# Mutating a nanobody against UPF0102 protein A3738_15885

The target is UPF0102 protein A3738_15885 from an unclassified Oleiphilus.

Target sequence, possibly one domain of the protein: MNNKGTKYERLAEKHLLKNGLKLIARNYSCRLGEIDLIMRDHHAIVFVEVRYRKTDTFGSAQESINNPKQAKLVKTALLYMQQHKLFDSTCRFDTVTFDTHECKQPINWIKSAFGAH

Starting nanobody, numbered sequentially rather than by an antibody scheme: QVQLVESGGGLVQAGGSLRLSCAASGRTSSLIGMGWFRQAQGKEREFVATIILVIDSTYYTNSVKGRFTISRDDATNTVYLQMNSLKPEDTAIYYCAAQRFPYRIRFTGESSYNYWGQGTQVTVSS

All structures and binding effects described here are computed predictions, not measurements.

## Round 1: G33A

The binder's G33, in CDR1, makes no steady target contact. With G33A, the starting design, our first parent sequence, is predicted to be matched as a binder, and it stays. Alanine makes no steady contact either, which probably explains the tie.

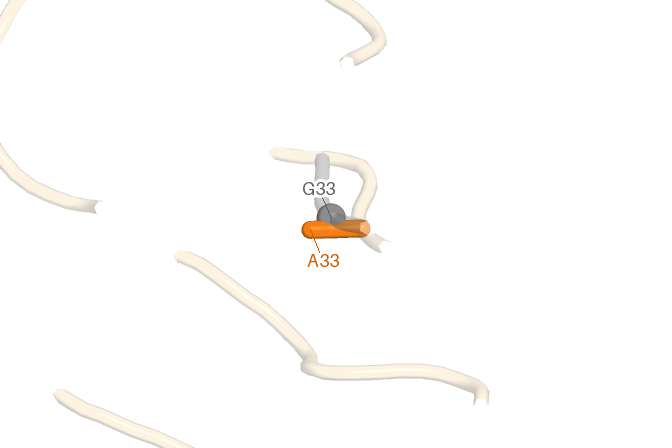
G33A, with no target residue close enough to draw; close-ups show old side chains in gray, new ones in orange and target residues in blue. Each close-up shows one of several predicted models, with close polar atoms joined by dashes; the text follows the consensus of the predictions, so the two can differ.

## Round 2: R104D, I105S and T108K

In the binder's CDR3, R104 rests against target T90, near the like-charged R92. I105 touches target C91 and pairs with its backbone, while T108 hydrogen-bonds to target D88. These mutations leave the predicted hold far looser than the parent's and are dropped. The variant cannot be placed reliably, so neither contacts nor blame can be assigned.

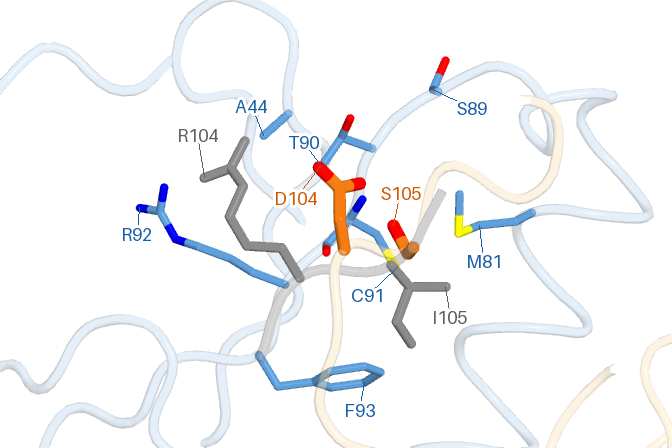
R104D and I105S laid onto the parent's pose, near target T90, C91 and R92.

## Round 3: Y103W

The binder's Y103 lies against target S112, F114 and G115. The Y103W variant's predicted binding parallels the parent's, and the parent stays. Tryptophan touches target H117 instead, and binder F107 gains a backbone hydrogen bond with target F87, apparently an even trade.

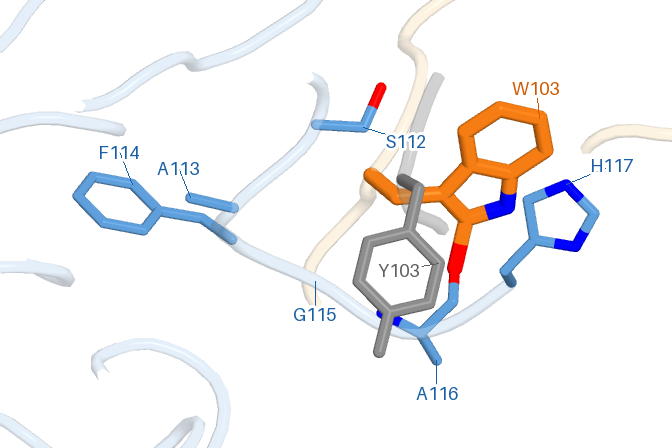
Y103W beside target S112, F114, G115 and H117.

## Round 4: I55W

In CDR2, the binder's I55 sits against K75, L78 and L79 of a target helix. With I55W, the modelled complex seems more loosely bound, so isoleucine stays. No trustworthy pose emerges, but tryptophan may be too bulky for this surface.

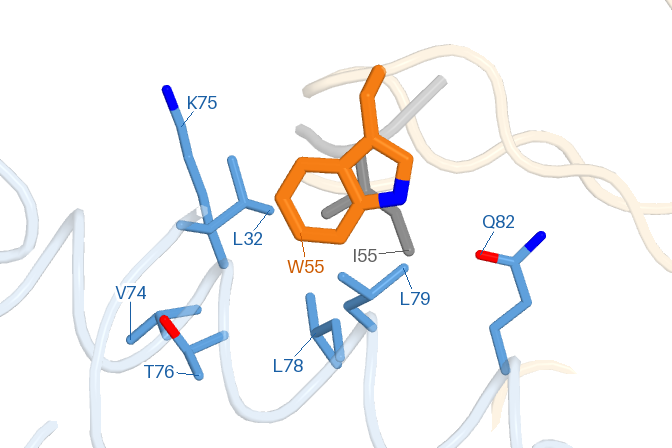
I55W laid onto the parent's pose, near target K75, L78 and L79.

## Round 5: P102N

The binder's P102, in CDR3, only grazes target F114, G115 and A116. With P102N, the parent is predicted to be outperformed by a wide margin, and the variant becomes the parent sequence. Asparagine grazes the same residues, so contacts do not explain the gain. Removing proline's ring may let the loop settle more favorably.

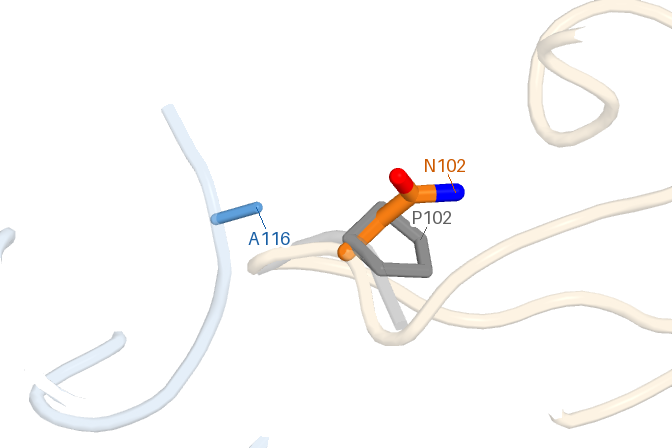
P102N beside target A116.

## Round 6: Y103R

In this parent, binder Y103 touches target S112 and H117. Y103R leaves the predicted hold tighter and is carried forward. Arginine keeps both contacts, hydrogen-bonds to the backbone of target S112 and G115, and pairs its own backbone with A116. Its long side chain, rich in hydrogen-bond donors, probably suits this loop's exposed carbonyls better than an aromatic ring does.

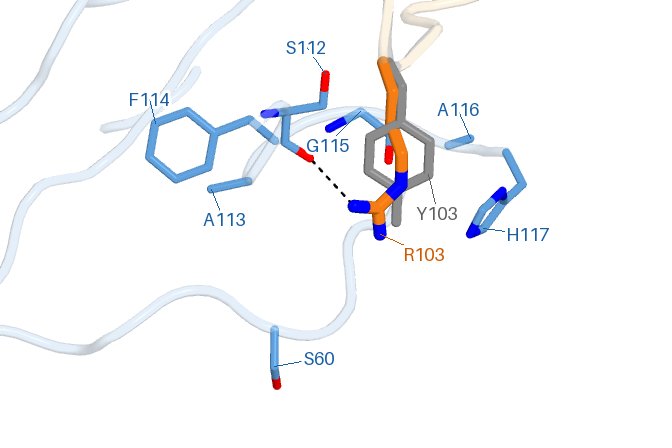
Y103R beside target S112, G115, A116 and H117.

## Round 7: F101T

The binder's F101, in CDR3, nestles against target V74, F93, F114 and G115, and shares a backbone hydrogen bond with A116. The F101T variant's predicted binding parallels the parent's, so the parent stays. Threonine keeps only the backbone bond, and binder R103 loses some contact too. The tie suggests that the aromatic ring is dispensable, however well packed it looks.

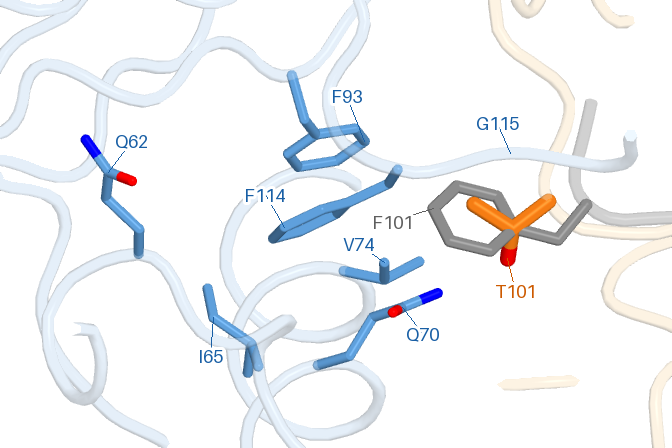
F101T near target V74, F93, F114 and G115.

## Round 8: I105P

The binder's I105 touches C91, in a target strand, and pairs with its backbone. With I105P, the modelled complex seems far more loosely bound, and the mutation is dropped. Proline retains both interactions and adds a hydrogen bond to target T90, while binder R104 shifts from T90 to target R92. The contacts offer no clear explanation, though proline's rigidity and missing amide hydrogen may suit strand-like pairing poorly.

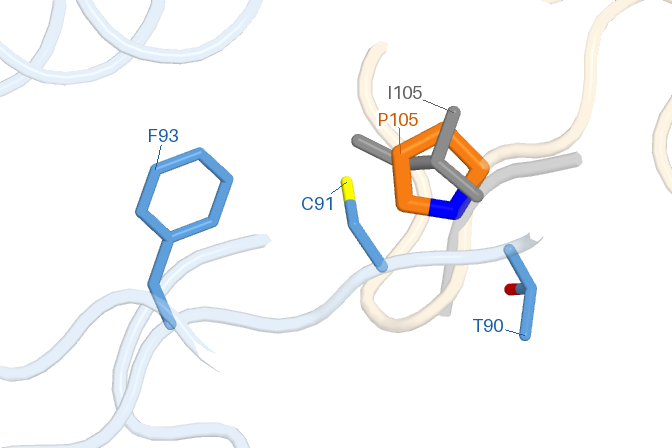
I105P beside target T90, C91 and F93.

## Round 9: S29Y

The binder's S29, in CDR1, has no lasting target contact. With S29Y, the parent is predicted to be matched as a binder, and it stays. Tyrosine also finds no steady partner, so the position appears peripheral.

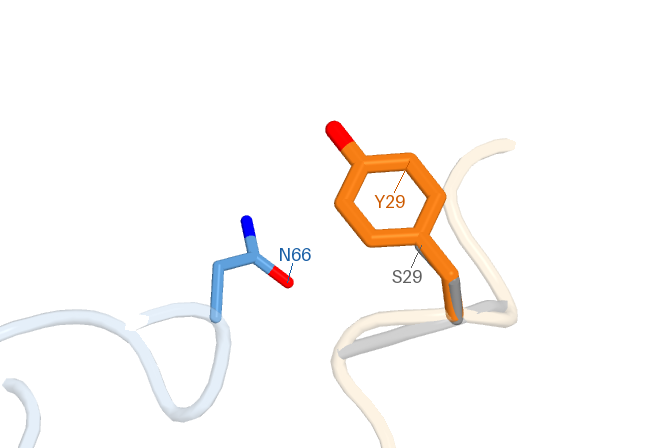
S29Y near target N66.

## Round 10: S30Y, S57H and F101N

Binder S30, in CDR1, makes no steady contact, S57 in CDR2 hydrogen-bonds to target Q82, and F101 occupies the patch around target V74 and F93. These mutations leave the predicted hold looser and are dropped. Y30 gains a hydrogen bond to target N66, H57 keeps the Q82 bond and reaches target F87, and N101 retains only its backbone bond. A polar amide may suit that greasy patch poorly, but threonine was tolerated there, and no single cause is isolated.

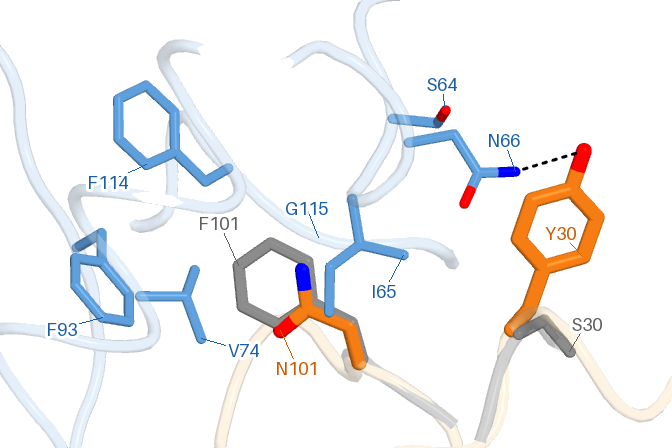
F101N and S30Y near target N66, V74, F93 and F114.

## Round 11: Q99L, F101L and S111E

In the binder's CDR3, Q99 and S111 have no steady target contacts, while F101 lies against target V74, F93, F114 and G115. The variant's predicted binding outperforms the parent's, and all three mutations are carried forward.

L101 keeps the A116 backbone bond and all that packing except F114, while L99 and E111 make no steady contact. Nearby contacts shift: binder F107 gains a backbone bond with target F87, and I105 keeps only its backbone bond to target C91. The loop may sit better overall, but no one mutation can take the credit.

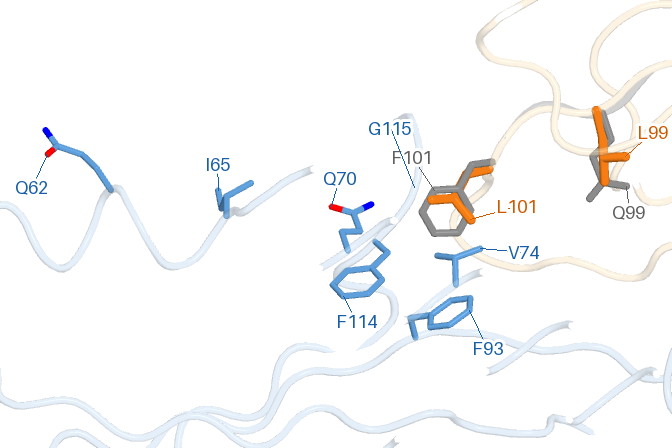
F101L and Q99L near target V74, F93, F114 and G115.

## Round 12: S57Y, I105Y and F107Y

Binder S57 hydrogen-bonds to target Q82, I105 pairs with target C91, and F107 lies against target L78 and F87. With these tyrosines, the modelled complex seems far more loosely bound, and the parent stays. Y57 loses the hydrogen bond but touches target F87, Y105 reaches target F93, and Y107 adds target M81. Extra contact need not mean better fit: the added bulk and hydroxyls may be awkward on this largely hydrophobic surface.

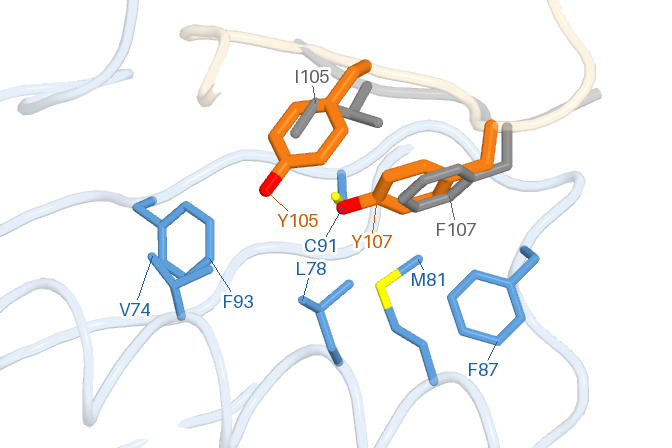
F107Y and I105Y near target L78, M81, F87, C91 and F93.

## Round 13: I105R

The binder's I105 holds its backbone hydrogen bond to target C91. If I105R goes ahead, the parent is predicted to be by far the better binder, so isoleucine stays. Arginine loses that bond and only skims target S89, T90 and C91. A long, charged side chain probably disturbs the close approach that backbone pairing needs.

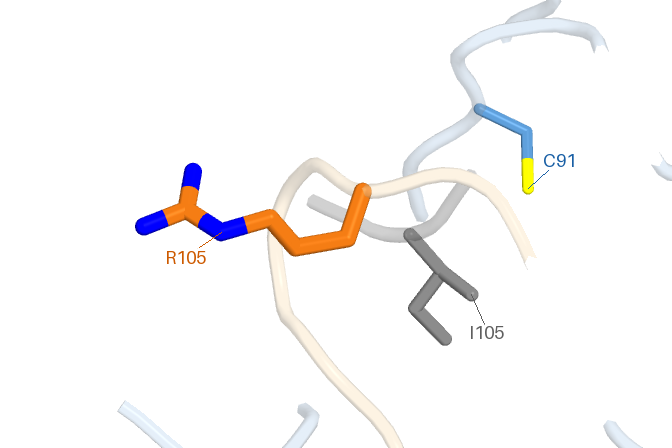
I105R beside target C91.

## Round 14: S57G, L101R and T108D

Binder S57 and T108 hydrogen-bond to target Q82 and D88 respectively, while L101 touches target V74 and F93 and pairs with A116. These mutations leave the predicted hold far looser and are dropped. All three hydrogen bonds disappear, R101 leaves the hydrophobic patch, and binder R106 loses its salt bridge to D88. Repulsion between D108 and target D88 is plausible, as is a cost for charge at 101, but the effects cannot be separated.

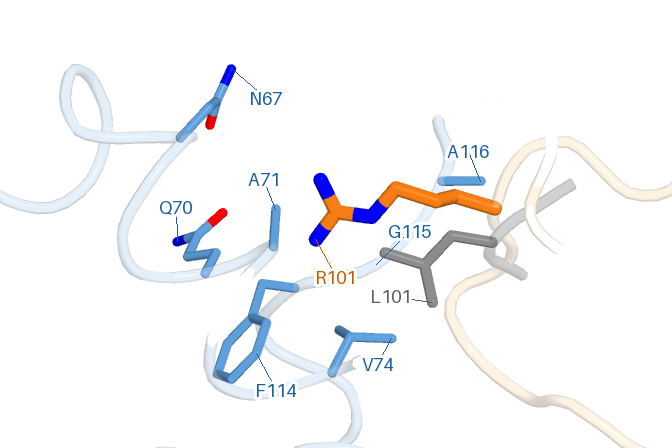
L101R near target V74, F114, G115 and A116.

## Round 15: S57A

The binder's S57 touches and hydrogen-bonds to target Q82. The S57A variant's predicted binding parallels the parent's, and serine stays. Alanine gives up the bond but touches target Q82 and F87, suggesting that the bond is worth little or is easily offset.

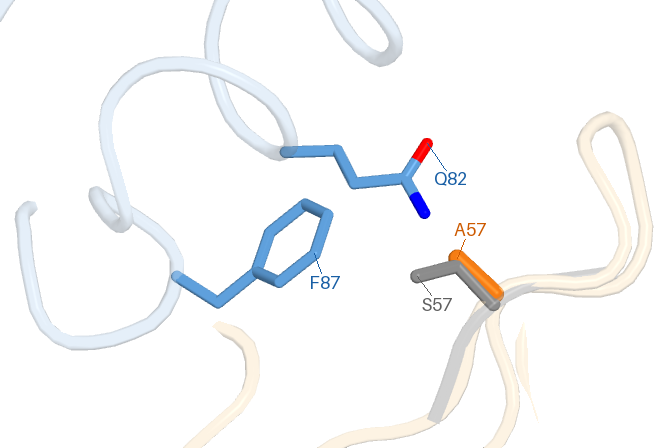
S57A beside target Q82 and F87.

## Round 16: I105G, R106G and F107S

Binder I105 pairs with target C91, R106 forms a salt bridge with target D88, and F107 rests on target L78 and F87. With these mutations, the modelled complex seems far more loosely bound, and the parent stays. No dependable pose is found. Stripping these side chains probably removes packing and charge pairing while making the loop floppier.

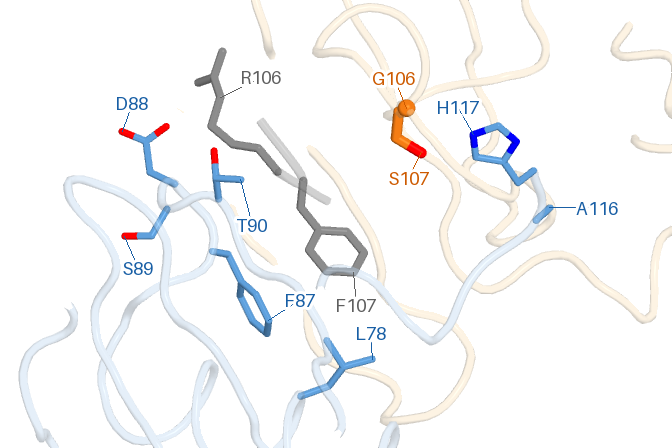
R106G and F107S laid onto the parent's pose, near target L78, F87 and D88.

## The final design

The best design comes from round 11 and carries Q99L, F101L, P102N, Y103R and S111E. It is predicted to bind far better than the start, with a confidently modelled interface.

Final sequence: QVQLVESGGGLVQAGGSLRLSCAASGRTSSLIGMGWFRQAQGKEREFVATIILVIDSTYYTNSVKGRFTISRDDATNTVYLQMNSLKPEDTAIYYCAALRLNRRIRFTGEESYNYWGQGTQVTVSS

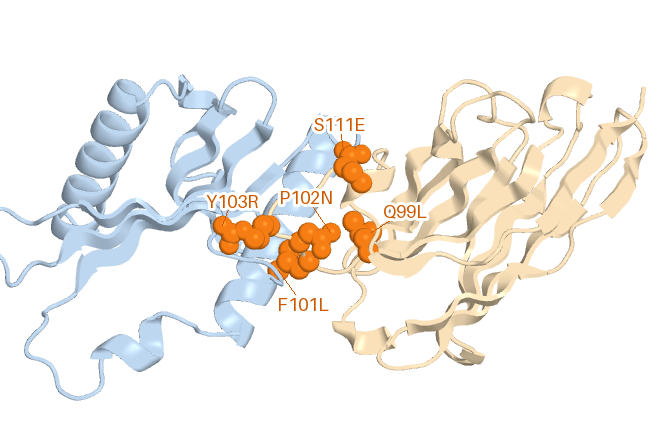
The final complex, with the target pale blue, the binder pale orange and side chains that differ from the start as orange spheres.

## What this target wants from a binder

The predictions favor a CDR3 that pairs its backbone with target A116, C91 and F87, through binder positions 101, 105 and 107. They favor asparagine over proline at 102, and arginine at 103 to hydrogen-bond with the target loop around S112. Leucine fits at 101, against target V74 and F93, although a large hydrophobic side chain does not appear essential.

The favored designs keep I105, F107 against target L78 and F87, and R106 and T108 as partners for target D88, though of these only I105 is tested alone. In CDR2, they keep I55 on the target helix, with I52 and Y59 against target F87. Serine and alanine both serve at 57, and the lone CDR1 mutations make little difference.

The predictions argue against proline or arginine at 105 and tryptophan at 55. Less certainly, they also argue against charge at 101, an acid at 108, and shrinking 105 through 107 together.